# Side-chain swaps in a nanobody against a Flavobacterium PH domain protein

The starting design was a 116-residue nanobody (VHH) that sat with its CDR3 along a strand of the target, a bacterial Pleckstrin homology domain-containing protein from Flavobacterium. All structures and binding effects described here were computed, not measured, and should be read as predictions.

Target sequence: MFAVFIAIVTMFYFSLQDNQIEINDNIVKIKGNYGINLKTSEIKSIELVNELPKISIKTNGFALQTIKKGKFKTKNGENVKLFINSIKQPIIYITTNNNEKIYYSSKEKSNEEIFDQLKNEMKK

Starting nanobody sequence: EVKLVESGGGLVQPGGSLRLSCAASGSSIRFKVMGWYRQTPGKQRDLVADITSSGGTKYGDSVKGRFTISRDNTKNTVYLQMNSLKPEDTAVYYCYGDTGRTRLYWGQGTQVTVSS

A model of the two together, with the target as the first chain:
């Protein structure tokens, strides 16, 4: 009982940490729980947006207040991957050639600066 | 949803010509820059050419003098005239559009093969 409680608290703590994003060598890596790796060649579009789509259910992820990470389904039935670490705007929206839809926001870093870094990497 | 659709690719003999087109479908989004990159298997994308909405052009060194980029702002369409094609020009050619501030889009690509 006590060890299970500690494991649960520990998992909550790490799920609240900002997802670090690495953008280099034609790779975009979103670290942490539910993290992903993308080649820039797999990316169809990037956009800065001001809001998430309306979420209907969490399919495999973490959600606490404004923090949402992992796989979700939107009200319109679309599957999305979220890496939302704060309420900050704007949000980075990425679509892939396989029609994956990914939303990312950093709690600690400028999302505009991250977007500019991503745009520059996609043009290498 | 905005979508970039390439056309005009195919198989051509060395010394031949092709004309690529890329049209933005959907809304009247205005791109500050439109252009072309190309990629061979196992390599990074290389700039072929791009053009600003005011007509400024940039070309990759290996295509300068052989390729000509142009655009029709009223149709949201960019064109690439490729002359004097070489086997080294064989690649997937990707259209891109950049609004300058908040959006960057890529097309799905069109294959160009220069072979006898």
């Amino acid at each position: 009982m006590f060890a299970v409680f500690i494991a649960i608290v520990t998992m909550f703590y790490f799920s609240l940490q900002d997802n670090q994003i690495e953008i280099n060598d034609n790779i975009v890596k979103i670290k942490g729980n539910y993290g992903i790796n993308l080649k820039t060649s797999e990316i169809k579009s990037i956009e800065l947006v001001n809001e998430l789509p309306k979420i209907s259910i969490k399919t495999n992820g973490f959600a606490l207040q404004t923090i949402k990470k992992g796989k979700f389904k939107t009200k319109n039935g679309e599957n999305v991957k979220l890496f939302i670490n704060s309420i900050k705007q704007p949000i980075i929206y990425i679509t892939t050639n396989n029609n994956e839809k990914i939303y990312y926001s950093s709690k600690e870093k400028s999302n505009e600066e991250i977007f500019d870094q991503l745009k520059n990497e996609m043009k290498k | 949803e905005v979508k970039l659709v390439e056309s005009g690719g195919g198989l051509v003999q060395p010394g031949g010509s092709l004309r690529l087109s890329c049209a933005a479908s959907g809304s009247s989004i205005r791109f500050k820059v439109m252009g072309w990159y190309r990629q061979t298997p196992g390599k990074q994308r290389d700039l072929v050419a791009d053009i600003t909405s005011s007509g400024g052009t940039k070309y990759g060194d290996s295509v300068k003098g052989r390729f000509t980029i142009s655009r029709d702002n009223t149709k949201n369409t960019v064109y690439l005239q490729m002359n004097s094609l070489k086997p080294e020009d064989t690649a997937v050619y990707y259209c891109y559009g950049d609004t300058g501030r908040t959006r960057l889009y890529w097309g799905q690509g069109t294959q160009v093969t220069v072979s006898s």

Residues are numbered sequentially along each chain, without an antibody numbering scheme. Binder residues T102, L104 and W106 formed backbone-to-backbone hydrogen bonds with target L48, I46 and K44, respectively, as neighboring strands do in a sheet. Between them, binder R103 and Y105 met target E47. Binder L104 and W106 also lay against M122 in a target helix, where K119 and K123 formed salt bridges with binder D98. Framework residues Y37, Q44 and R45 of the binder reached target K123, N26 and S41, respectively.

Each trial was made from, and compared with, the best design up to that point, called the parent.

## 1. R103K

Against the parent, R103K was predicted to make the nanobody a better binder. In CDR3, the arginine had rested against target E47 and formed a salt bridge with it. The lysine kept the positive charge and the packing but not the bridge, so the contacts did not explain the gain. The swap was carried forward.

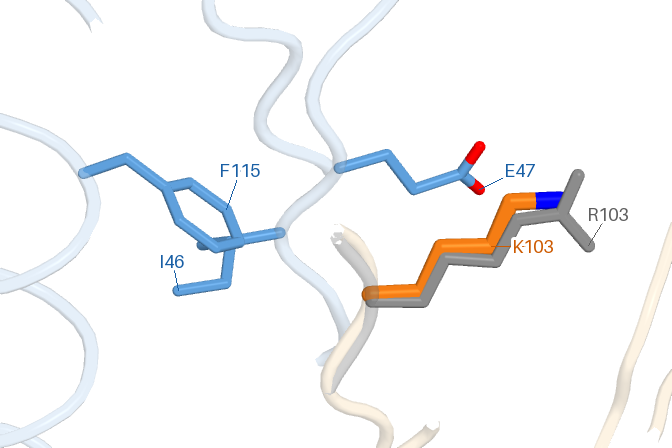
R103K is shown with target I46, E47 and F115, with the old side chain gray, the new one orange and target residues blue, as in all close-ups. These views use one predicted model apiece and draw its polar contacts as dashes; a bond that most other predictions lack is treated as absent in the text.

## 2. V33I

The V33I variant kept about the same predicted affinity. Neither valine nor the slightly larger isoleucine made a lasting contact with the target from this CDR1 position, so the extra carbon apparently had nothing to engage. The parent was retained.

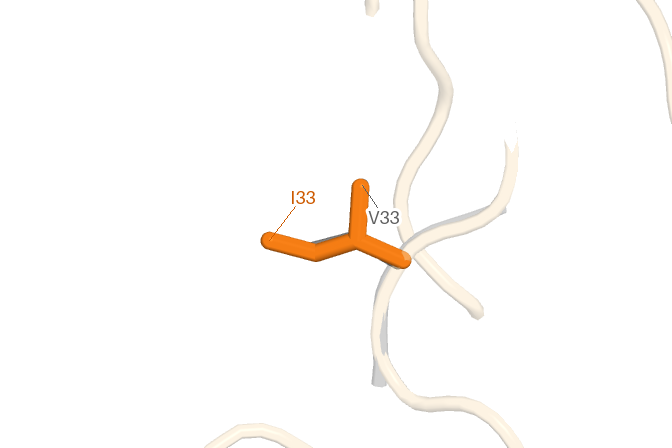
V33I is shown, with no target residue near enough to draw.

## 3. G100Y

The G100Y variant was expected to bind less strongly than the parent. The backbone of this CDR3 glycine had formed a hydrogen bond with target K119, whereas the tyrosine only grazed that residue. Glycine allows backbone angles that other residues resist, and the loop may have needed that freedom to make the bond. The swap was dropped.

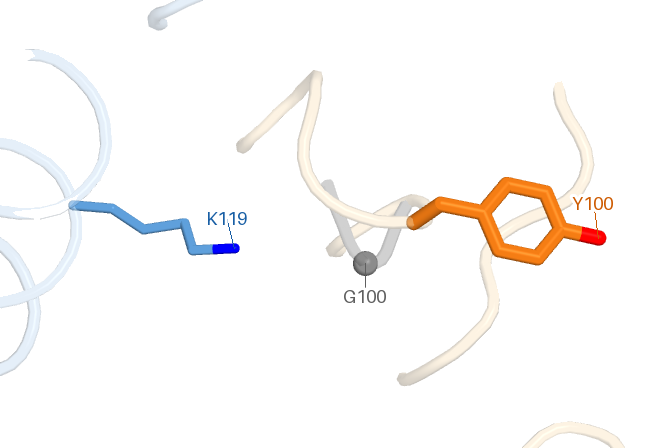
G100Y is shown with target K119.

## 4. G100E and T102M

When binding was modeled for G100E with T102M, the result was a large loss relative to the parent. Binder G100 had hydrogen-bonded to target K119, and binder T102 had paired with and rested against target L48. The variant could not be placed reliably on the target, so its contacts were unknown and the loss could not be assigned to either swap. Neither was kept.

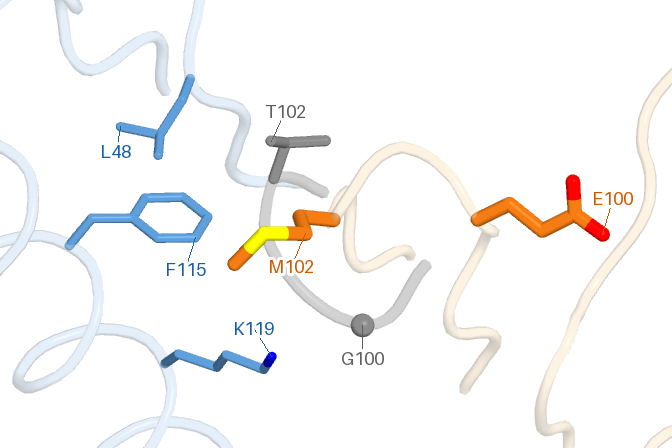
G100E and T102M are shown with target L48, F115 and K119.

## 5. L104P

Compared with the parent, L104P was predicted to leave a far poorer binder. This CDR3 leucine had joined the target's strand and helix, bonding to the backbone of I46 while its side chain lay among I46, K119, M122 and K123. The variant had no dependable binding position. Proline lacks an amide hydrogen and fits poorly in strands, so it probably disrupted both pairing and packing. The parent stood.

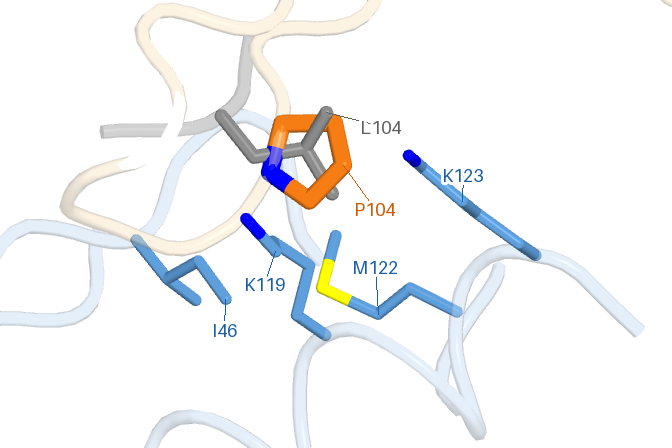
L104P is overlaid on the parent's pose, with target I46, K119, M122 and K123.

## 6. D98Y

The D98Y variant lost much of its predicted affinity. The CDR3 aspartate had formed salt bridges with target K119 and K123 and packed against K119. No reliable arrangement emerged with tyrosine, plausibly because a bulky neutral ring could not replace a compact negative charge beside the lysines. The swap was discarded.

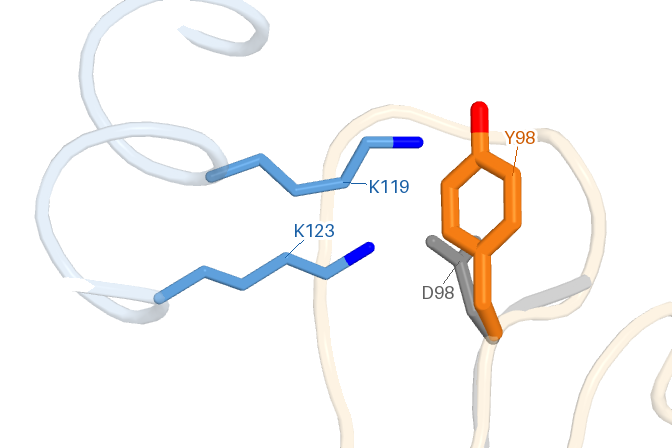
D98Y is overlaid on the parent's pose, with target K119 and K123.

## 7. T102I and L104D

The variant carrying T102I and L104D was expected to bind far less strongly. The original residues had paired with target L48 and I46, respectively, and the variant's placement was too uncertain to give new contacts. Aspartate would put a charge where leucine had met nonpolar target I46 and M122, while isoleucine would remove the threonine hydroxyl. Either could have contributed, and neither swap was kept.

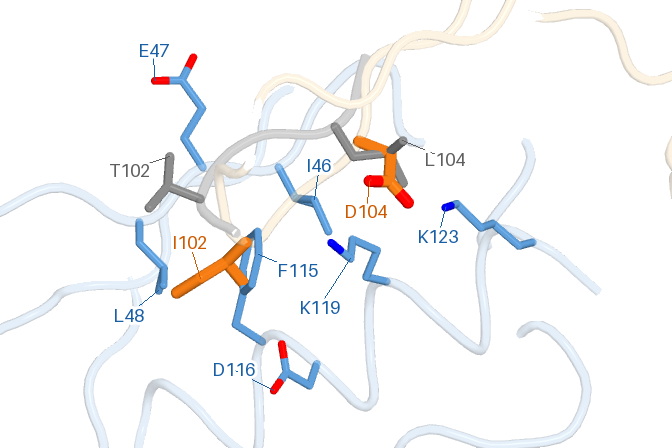
T102I and L104D are overlaid on the parent's pose, with target residues including I46, L48, F115, K119 and K123.

## 8. R101Y

For R101Y, modeled binding showed a loss relative to the parent. The CDR3 arginine had only brushed target L48, F115 and K119, and the tyrosine remained in marginal contact with F115 and K119. Such faint contacts offered little explanation, although the change in charge or side-chain shape may have mattered. The parent was retained.

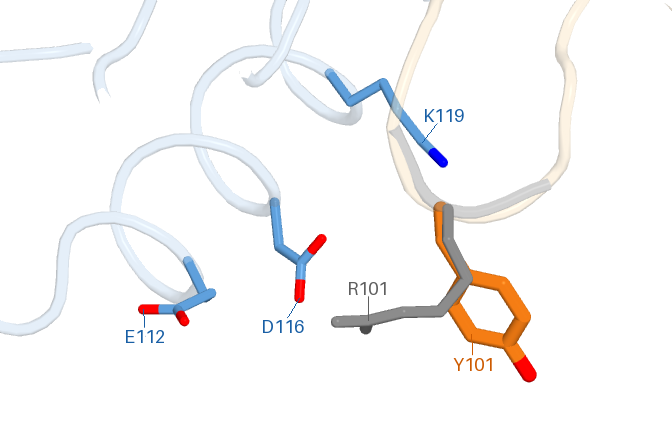
R101Y is shown with target E112, D116 and K119.

## 9. V33D

Against the parent, V33D was predicted to give a better binder. Where valine had made no stable contact, the CDR1 aspartate formed a salt bridge with target K123, and binder Y96 also came to rest against that lysine. Since isoleucine at this position had made little difference, the benefit probably came from the negative charge. This variant became the parent.

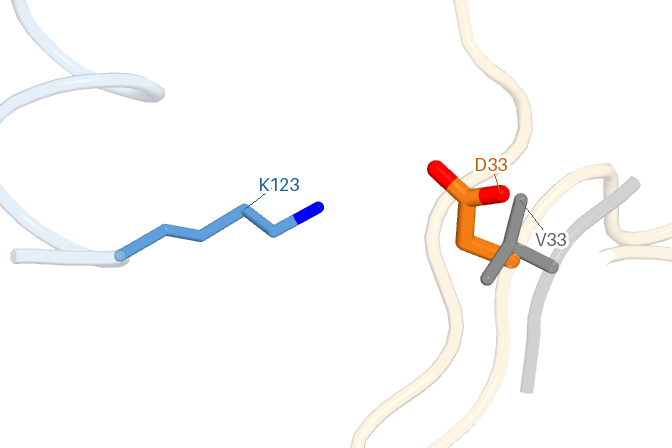
V33D is shown with target K123.

## 10. S54G

The S54G variant roughly held its predicted affinity. This CDR2 position had no persistent contact with the target as either serine or glycine, consistent with a side chain that contributed little to binding. The swap was not carried forward.

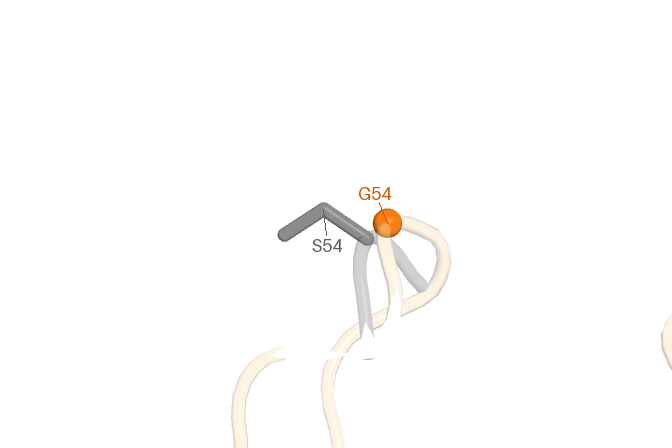
S54G is shown, with no target residue close enough to appear.

## 11. D98Y and L104I

With D98Y and L104I together, the nanobody was expected to bind far less strongly. In the parent, D98 had bridged to target K119 and K123, and L104 had fitted between target I46 and the helix. The variant gave no trustworthy pose. D98Y alone had caused a large predicted loss in trial 6 and could account for this one, leaving the effect of L104I unknown. Both swaps were dropped.

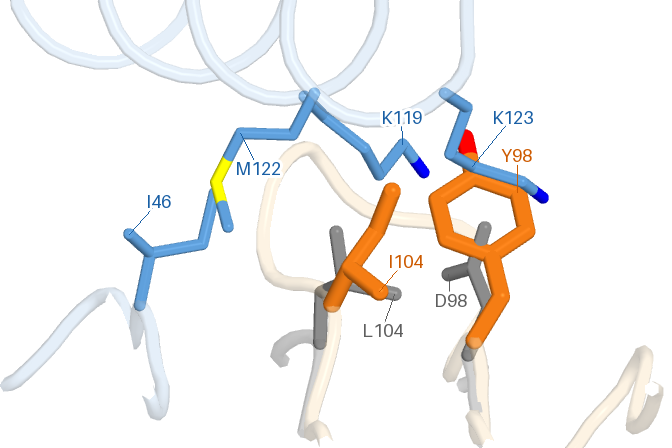
D98Y and L104I are overlaid on the parent's pose, with target I46, K119, M122 and K123.

## 12. S28N

When binding was computed for S28N, the result was near parity with the parent. One small polar residue replaced another in CDR1, and neither engaged the target consistently. The parent was unchanged.

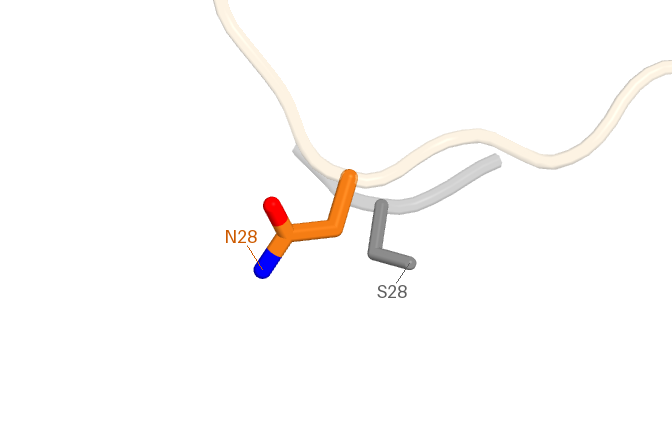
S28N is shown, with no target residue within drawing range.

## 13. R101K and L104F

Relative to the parent, R101K with L104F was predicted to produce a better binder. Binder F104 preserved the backbone bond to target I46 and the packing against I46, K119, M122 and K123. Binder K101 stayed peripheral, skimming target L48 and F115 but no longer K119. Elsewhere, binder Q44 gained contact with target K124, while target K123 lost its backbone hydrogen bond with binder Y37 and its packing with binder Y96.

The larger aromatic ring may have filled the space between the target's strand and helix more fully, but neither swap was tested alone, so the gain belonged to the pair. Both were carried forward.

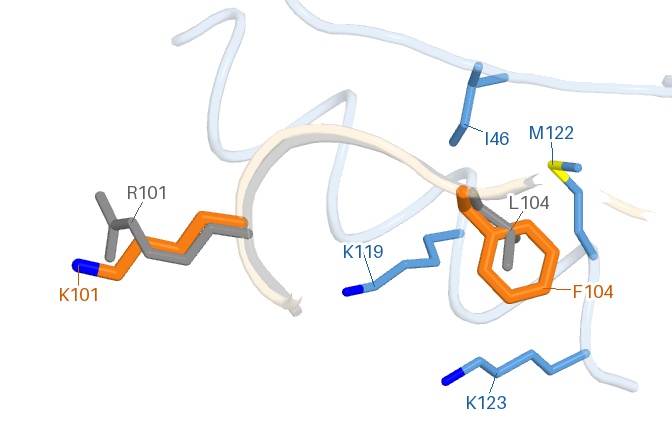
R101K and L104F are shown with target I46, K119, M122 and K123.

## 14. D98W

The D98W variant suffered a large loss of predicted affinity. The parent's aspartate had still formed salt bridges with target K119 and K123, and with tryptophan the binder could not be positioned with confidence. As with tyrosine, lost charge and added bulk came together, and either could have been responsible. The aspartate stayed.

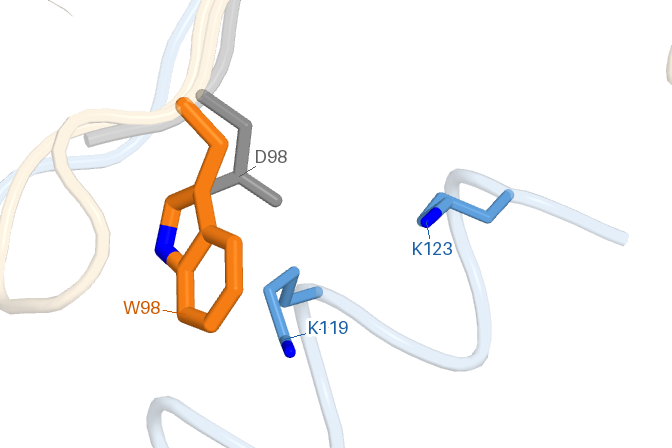
D98W is shown with target K119 and K123.

## 15. K103H

The K103H variant was expected to bind about as strongly as the parent. Histidine lay against target E47 as lysine had. Because histidine is mostly uncharged at neutral pH, and the salt-bridging arginine had fared worse than lysine, charge pairing did not appear to be required at this position. Lysine was retained.

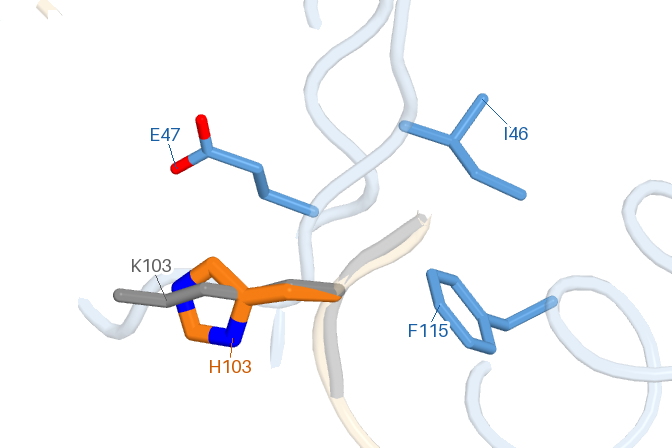
K103H is shown with target I46, E47 and F115.

## 16. T102I

For T102I alone, computed binding showed a large loss relative to the parent. Isoleucine kept both the backbone hydrogen bond and the packing with target L48, so the contacts did not account for the result. Both residues branch at the beta carbon, which suggested that threonine's hydroxyl or smaller size mattered. The result also meant that the loss in trial 7 could not be pinned on L104D. The swap was rejected.

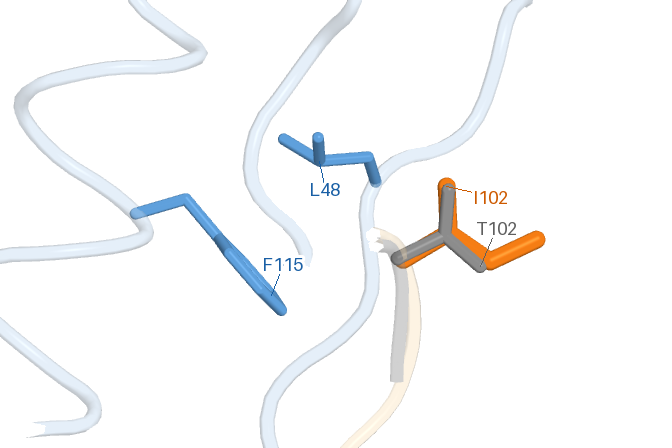
T102I is shown with target L48 and F115.

## 17. Y105N

Against the parent, Y105N was predicted to leave a poorer binder. The CDR3 tyrosine had lain across target S45 and E47 and hydrogen-bonded to E47, whereas the shorter asparagine reached only S45. Binder K103 gained a salt bridge with target E47, but this apparently did not make up for the missing ring and hydroxyl. The parent was retained.

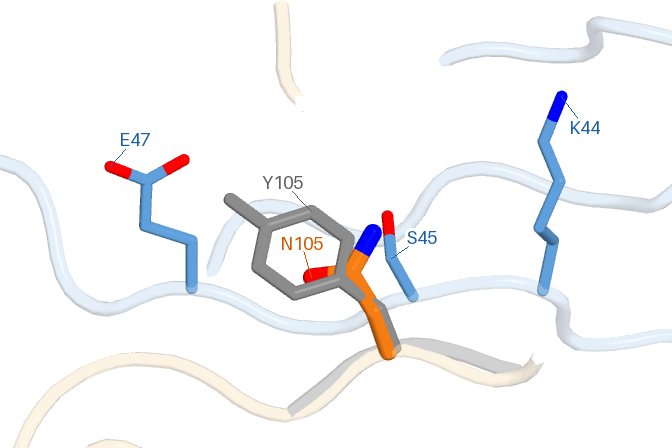
Y105N is shown with target K44, S45 and E47.

## The final design

The best design came from trial 13 and carried V33D, R101K, R103K and L104F. It was predicted to bind far better than the starting nanobody, and its interface was modeled with confidence.

Final nanobody sequence: EVKLVESGGGLVQPGGSLRLSCAASGSSIRFKDMGWYRQTPGKQRDLVADITSSGGTKYGDSVKGRFTISRDNTKNTVYLQMNSLKPEDTAVYYCYGDTGKTKFYWGQGTQVTVSS

The backbone pairing with the target strand persisted, as did the salt bridges from binder D98, and binder E1 formed a salt bridge with target K44. The bridge from binder D33 to target K123, seen in trial 9, was not among the final contacts, which left its lasting role uncertain.

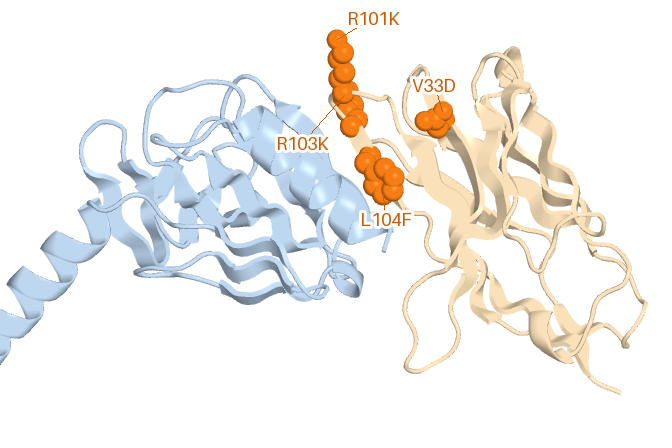
The whole final complex is shown with the target pale blue, the binder pale orange and the side chains that differ from the start as orange spheres.

## What this target wants from a binder

The predictions favored a binder that paired its backbone at positions 102, 104 and 106 with target L48, I46 and K44 while also engaging the neighboring helix. Along that stretch of the binder, they favored threonine at 102, a large hydrophobic side chain at 104 (phenylalanine did best, tested only alongside lysine at 101) and tyrosine at 105 to reach target E47. Binder W106 lay against target M122 but was never varied. At binder position 103, lysine did better than arginine, and histidine did about as well as lysine.

Facing target K119 and K123, the predictions favored small acidic side chains, with aspartate at binder positions 98 and 33, together with glycine at 100. They disfavored large aromatic residues at 98, tyrosine at 100 or 101, isoleucine at 102, proline at 104 and asparagine at 105. Mild swaps that made no target contact, such as S28N, V33I and S54G, offered no predicted benefit.